The binder covers a surface of the target, a DUF6888 domain-containing protein from Nostocales, made up of its N-terminal tail, the helix that follows, and the loop and strand beyond. The helix offers hydrophobic side chains along one stretch and polar ones toward its far end.

Target sequence: MQQQPNHRQLREFVSMSQWLTSSSFPLHLIRMDERTRDVFILAGDILEITIREDGQVYYDQTLHSDTSKAELRDYVLKHREDNEAFYKFSDRVRATAKPIDGDEFFQILASASKYQ

Starting minibinder, 78 residues: SKKLSEEDKEILKGIINIHNLHKKKGFDISKAYFVMLEIAEAIVEQDGSEDAIKLKNELKEAKDDPEKAVEIFKKYAN

Backbone model:
């Protein structure tokens, strides 16, 4: 089974990751969800970035007020070998993630920087 | 084919830049080796060039050393 990102996903990953890092968002988790073929990135304190197989980039956030999501996010970061926990978190993000418009990216980073 | 495509070389350069930015900002770089290994595996899977295979094999010898992994990426990004 192919479980690796395609070139379009790799290009988007590099672009997004450079922008995130230069904006002071450390990359905490980068992995493939082999079920959906999403490239999944946890960045900074609250950001989730998903690059789908077609190269479209989506984002979600784990606000502190969403206690159950925040606890699951923290668990996934501390238990990287627990695939079922990652899949639960990935599914939750995928259900609410929004596509990133090129014009919106700076606004998304500005909003998220308040929680750094 | 024998050599990495120009597209693949640009991907490697991008990953090197992300690593250097993490290091400059004092972020954790302990996972750089694993990210680089995943990228090398993706490149092997998609085009299988001789240099992609060599890159992957050299990264396995780096054994969780992110600084060594970066030097290997630099070698194949040229």

The binder meets this surface with its first two helices and their connecting loop. All structures and outcomes here are computed, and none has been checked by experiment. Residues belong to the binder unless marked as the target's.

## Mutant 1

Problem: How does changing Asn17 to Ser and Glu41 to Gln affect the starting design?

Solution: The mutant probably underperforms it. Asn17 in helix 1 hydrogen-bonds to target Gln18, which the shorter serine hardly reaches. In helix 2, position 41 loses its faint contact with target Gln4. The missing hydrogen bond may contribute, but the two edits cannot be separated.

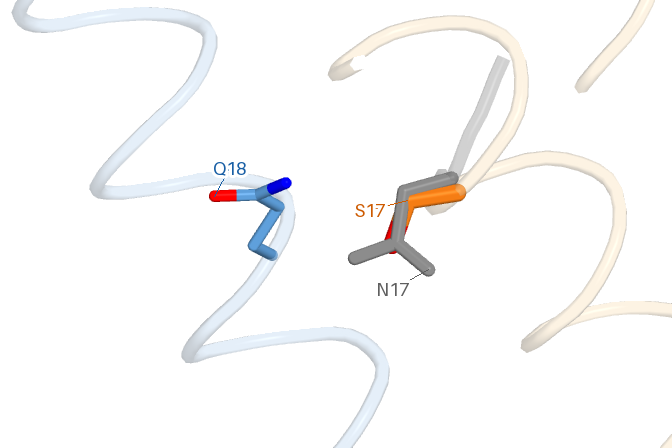
Asn17 to Ser beside target Gln18, with the old side chain gray, the new one orange and the target blue. The close-ups each come from a single predicted structure, whose polar contacts are dashed; the text counts only contacts that most of the models share.

## Mutant 2

Problem: Do Lys25 to Arg and Ile39 to Leu improve or worsen binding?

Solution: They are predicted to worsen it greatly. Arg25, ending helix 1, keeps lysine's hydrogen bond to the backbone of target Ser22 but loses target Ser24. Leu39 in helix 2 still meets target Phe13. These modest changes do not fully explain so large a drop.

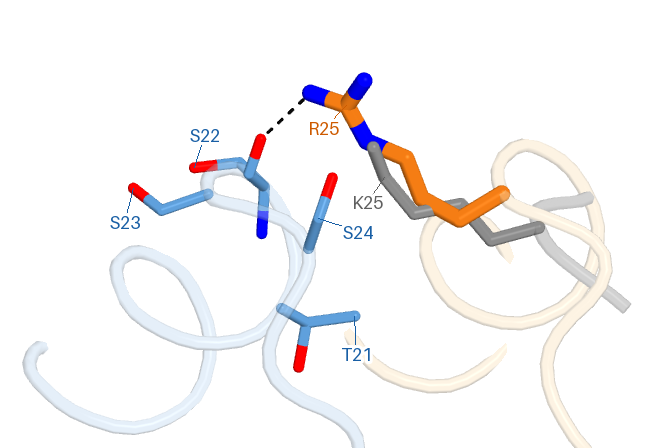
Lys25 to Arg beside target Thr21 through Ser24.

## Mutant 3

Problem: With His22 to Phe and Phe27 to Ile, does the binder gain or lose affinity?

Solution: It loses much of its predicted affinity. His22 in helix 1 hydrogen-bonds to the backbone of target Leu27, which phenylalanine cannot do, and the loop residue Phe27 rests against target Thr21, Ser24 and Pro26. Either loss could matter, but the mutant cannot be placed reliably on the target.

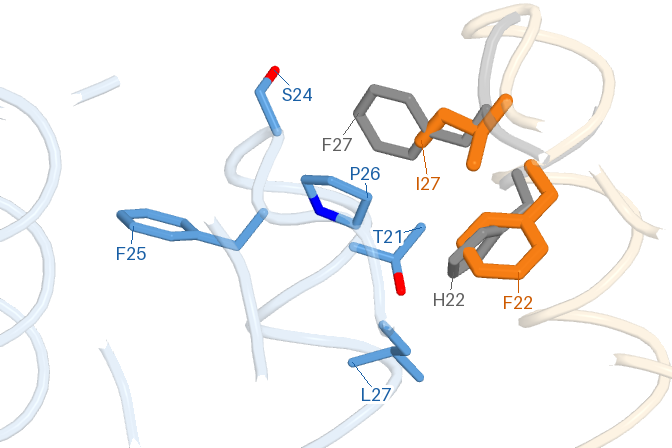
His22 to Phe and Phe27 to Ile, overlaid on the earlier pose, near target Thr21, Pro26 and Leu27.

## Mutant 4

Problem: Would His22 to Phe, Ala42 to Ile and Gln46 to Glu be expected to raise or lower binding?

Solution: Lower it sharply, most likely. In helix 2, Ala42 sits against target Leu10, and Gln46 hydrogen-bonds to the backbone of target Pro5 and His7. Isoleucine may crowd the helix, while neither phenylalanine nor charged glutamate has a side-chain donor. The new contacts are too uncertain to say more.

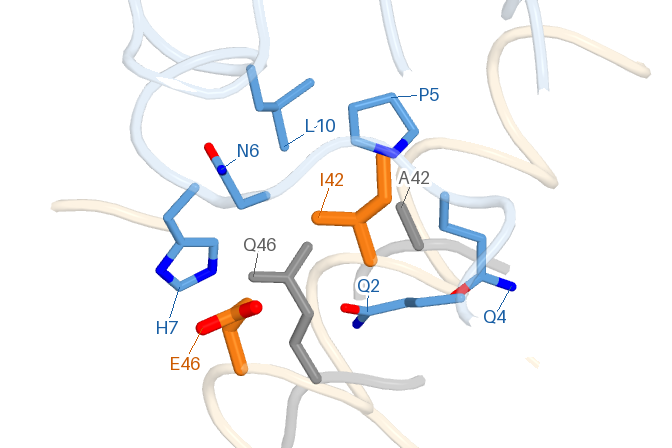
Ala42 to Ile and Gln46 to Glu near target Pro5, His7 and Leu10.

## Mutant 5

Problem: How does a mutant with His22 to Gln and Val35 to Thr bind, compared with the starting design?

Solution: It is predicted to bind more tightly, and both edits are carried forward. Gln22 keeps the bond to the backbone of target Leu27 and adds bonds to target Thr21 and the backbone of target Phe25. Its flexible amide, both donor and acceptor, seems suited to this loop. In helix 2, Thr35 trades valine's contact with target Phe13 for a hydrogen bond to the backbone of target Ile30. Either edit could supply the gain.

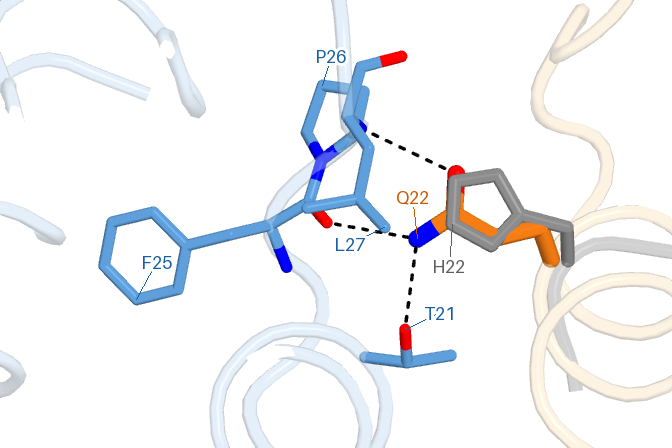
His22 to Gln among target Thr21, Phe25, Pro26 and Leu27.

## Mutant 6

Problem: What happens to binding with Ile18 to Val, Glu38 to Met and Lys56 to Tyr?

Solution: Predicted binding rises greatly, and all three edits join the best design so far. Glu38 in helix 2 has no lasting partner, whereas Met38 lies against target Pro5, plausibly burying its nonpolar ring. Val18 in helix 1 keeps target Ser17 and Gln18 but releases target Val14, while Ile15 gains contact with target Phe13 and Val14. Position 56, in helix 3, makes no stable target contact before or after.

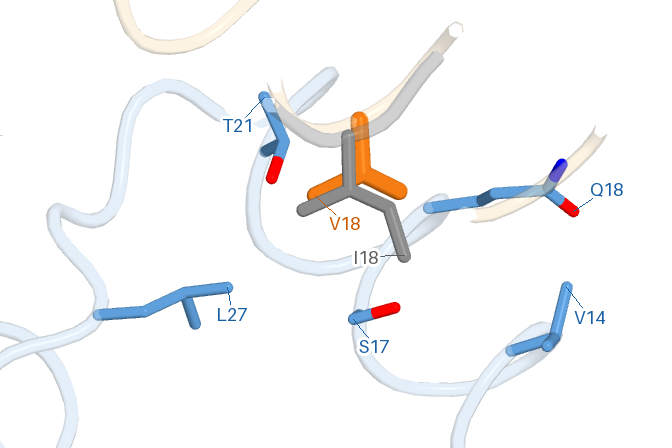
Ile18 to Val near target Val14, Ser17 and Gln18.

## Mutant 7

Problem: How do Lys25 to Ala and Glu45 to Gln affect the best design so far?

Solution: The mutant probably matches it, so neither edit is kept. Ala25 gives up hydrogen bonds to target Thr21, Ser22 and Ser24, suggesting that they are dispensable. Gln45 in helix 2, like glutamate, bonds to the backbone of the target's tail.

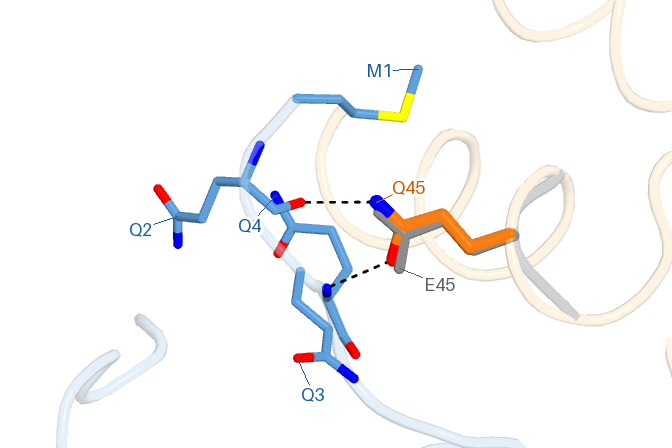
Glu45 to Gln beside target Met1 through Gln4.

## Mutant 8

Problem: Do Gln22 to Asn, Lys31 to Ala and Gln46 to Met improve or worsen binding?

Solution: They worsen it in the prediction. Asn22, one carbon shorter, loses the bonds to target Thr21, Phe25 and Leu27. Position 31 in helix 2 only grazes target Arg80 either way, and Met46 still lies against target Asn6 and His7, though without an amide. The clearest contact loss is at position 22, but it need not be the cause.

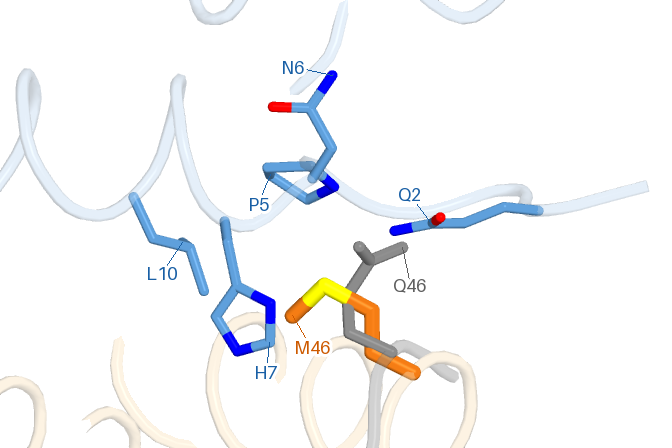
Gln46 to Met near target Asn6 and His7.

## Mutant 9

Problem: Is affinity gained or lost with Val18 to Gln, Glu41 to His and Ala42 to Asn?

Solution: Computed affinity falls steeply. The binder's Gln18 bonds to target Thr21, but Gln22 loses its own bond there. His41 preserves the bond to target Gln4. Asn42 bonds to the backbone of target Pro5, yet puts a polar group against target Leu10, which Ile11 no longer contacts. The new bonds may not repay the cost of stripping water from these amides.

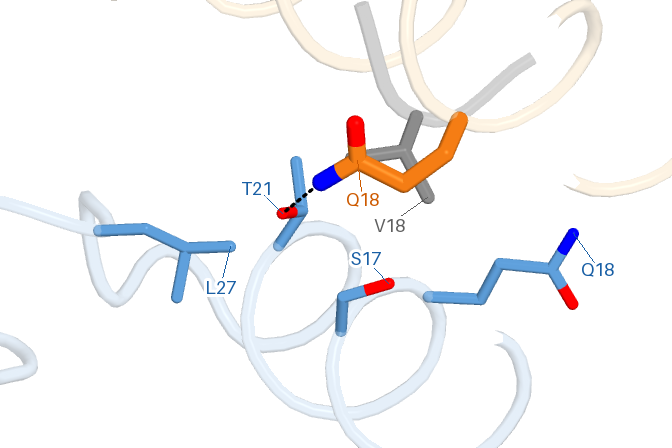
Val18 to Gln near target Ser17, Gln18 and Thr21.

## Mutant 10

Problem: Relative to the best design so far, should Glu7 to Lys and Ile39 to Val raise or lower binding?

Solution: Neither; binding is expected to stay about the same. Lys7 in helix 1 loses the salt bridge to target Arg11 but still touches target His7. The smaller Val39 leaves target Phe13 and just brushes target Leu10. Neither lost interaction appears essential, and the edits are set aside.

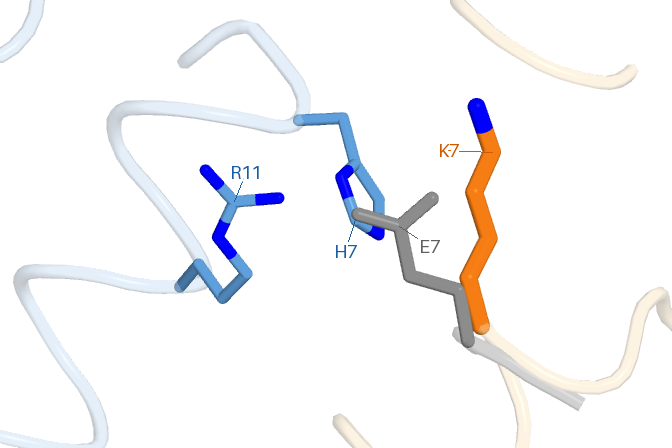
Glu7 to Lys beside target His7 and Arg11.

## Mutant 11

Problem: How tightly does the mutant with Val18 to Ile and Gln22 to Met bind?

Solution: It is modelled to bind much like the best design so far, which stands. Ile18 adds contact with target Val14, while Met22 forfeits glutamine's hydrogen bonds. Extra packing may offset that loss, or the bonds may be worth less than they look.

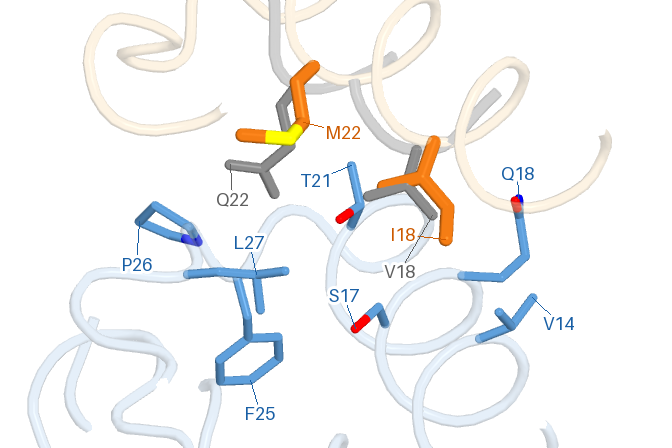
Val18 to Ile and Gln22 to Met near target Val14, Thr21 and Leu27.

## Mutant 12

Problem: What happens to binding with Ile11 to Phe and Ile15 to Leu?

Solution: It is predicted to stay put, and neither helix 1 edit is kept. Phe11 retains target Leu10 and exchanges target Val14 for target His7 and Arg11. Leu15 covers target Phe13 and Val14 as isoleucine does. This patch seems to accept different hydrophobic shapes.

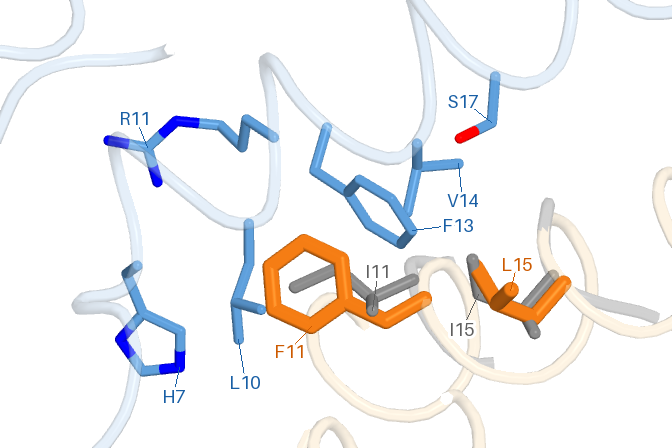
Ile11 to Phe and Ile15 to Leu near target Leu10, Phe13 and Val14.

## Mutant 13

Problem: How does the binder fare with Val18 to Leu and Lys31 to Asn?

Solution: It probably performs like the best design so far, without replacing it. Leu18 extends to target Thr21 while Gln22 loses its hydrogen bonds, perhaps an even trade. Asn31, like lysine, remains at the fringe near target Arg80.

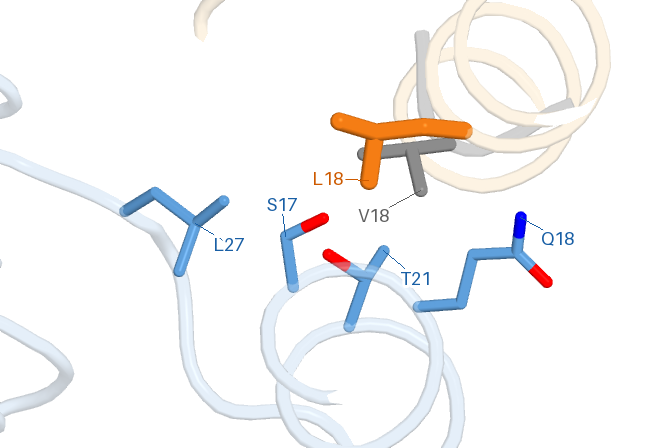
Val18 to Leu near target Ser17, Gln18 and Thr21.

## Mutant 14

Problem: Taken together, do Ile11 to Val, Met38 to Gln and Ala42 to Tyr improve or worsen binding to the target?

Solution: They are predicted to worsen it by a wide margin. Val11 no longer reaches target Leu10. Gln38 abandons target Pro5 for target Met32 and a backbone bond to target Gln3. Tyr42 also leaves target Pro5, adding contacts with target Asn6 and His7. Lost hydrophobic packing and a bulky ring in alanine's place are both plausible causes.

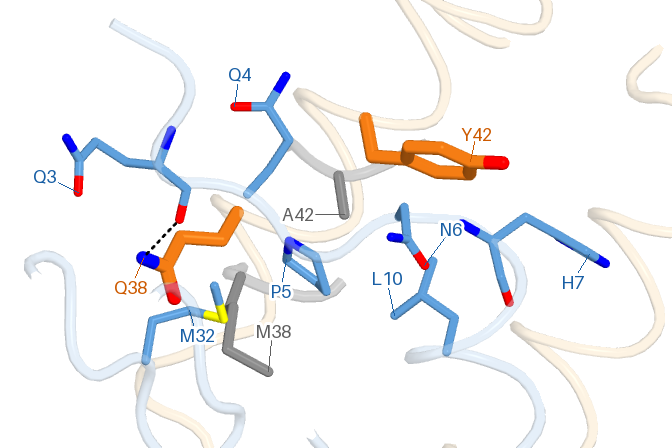
Met38 to Gln and Ala42 to Tyr near target Gln3, Pro5, His7 and Met32.

## Mutant 15

Problem: Would Glu7 to Arg and Gln22 to Thr raise or lower binding?

Solution: Neither; expected binding is about unchanged, and the edits are dropped. Arg7 stays against target His7 without the salt bridge to target Arg11. Thr22 scarcely reaches target Thr21, again suggesting that the design can spare glutamine's hydrogen bonds.

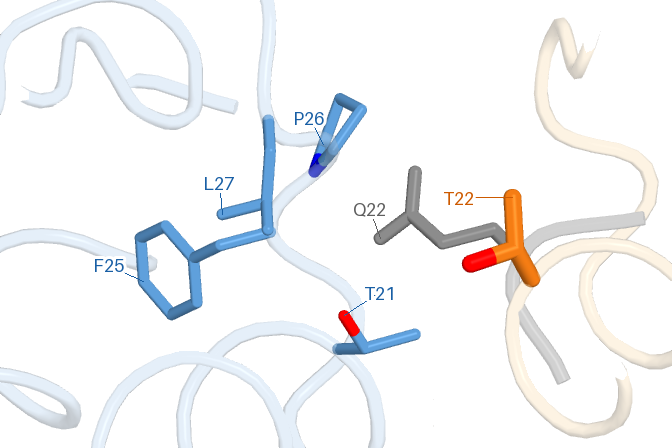
Gln22 to Thr near target Thr21, Phe25 and Leu27.

## Mutant 16

Problem: How does binding with Val18 to Ile, Lys25 to Met and Glu45 to Gln compare with the best design so far?

Solution: It is predicted to be about equal, so nothing is carried forward. Ile18 reaches target Val14, Met25 touches target Ser24 without lysine's hydrogen bonds, and Gln45 still bonds to the backbone of the target's tail. Since isoleucine again serves at position 18, Met38 looks the likelier source of mutant 6's gain, though it is never tested alone.

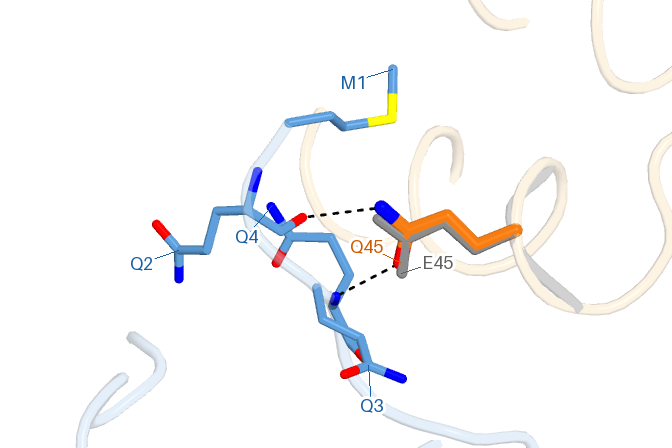
Glu45 to Gln alongside target Met1, Gln2, Gln3 and Gln4.

## What the target wants

The best design overall is mutant 6, predicted to bind far better than the start. It carries Ile18 to Val, His22 to Gln, Val35 to Thr, Glu38 to Met and Lys56 to Tyr.

Final sequence: SKKLSEEDKEILKGIINVHNLQKKKGFDISKAYFTMLMIAEAIVEQDGSEDAIKLYNELKEAKDDPEKAVEIFKKYAN

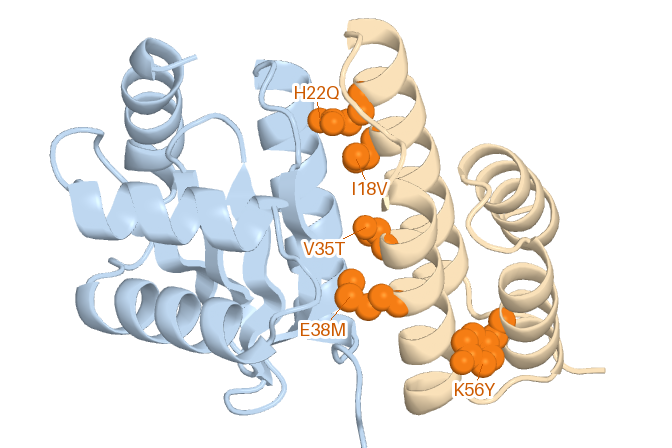
The final complex, with the target pale blue, the binder pale orange and side chains that differ from the start as orange spheres.

Along the target's helix, the predictions favor hydrophobic side chains at binder positions 11 and 15, over target Leu10, Phe13 and Val14, and valine, isoleucine or leucine at 18. At the target's tail they favor nonpolar Met38 and small Ala42 beside target Pro5, with glutamate or glutamine at 45. Gln22 and aromatic Phe27 meet the target's loop, although methionine and threonine are tolerated at 22, and Thr35 spans target Phe13 and Ile30. The original charges at 7, 25 and 45 appear optional.

The predictions disfavor designs with phenylalanine at 22, glutamine at 18 or a larger residue at 42, even when new hydrogen bonds form. Because every mutant combines edits, each of these preferences remains an inference.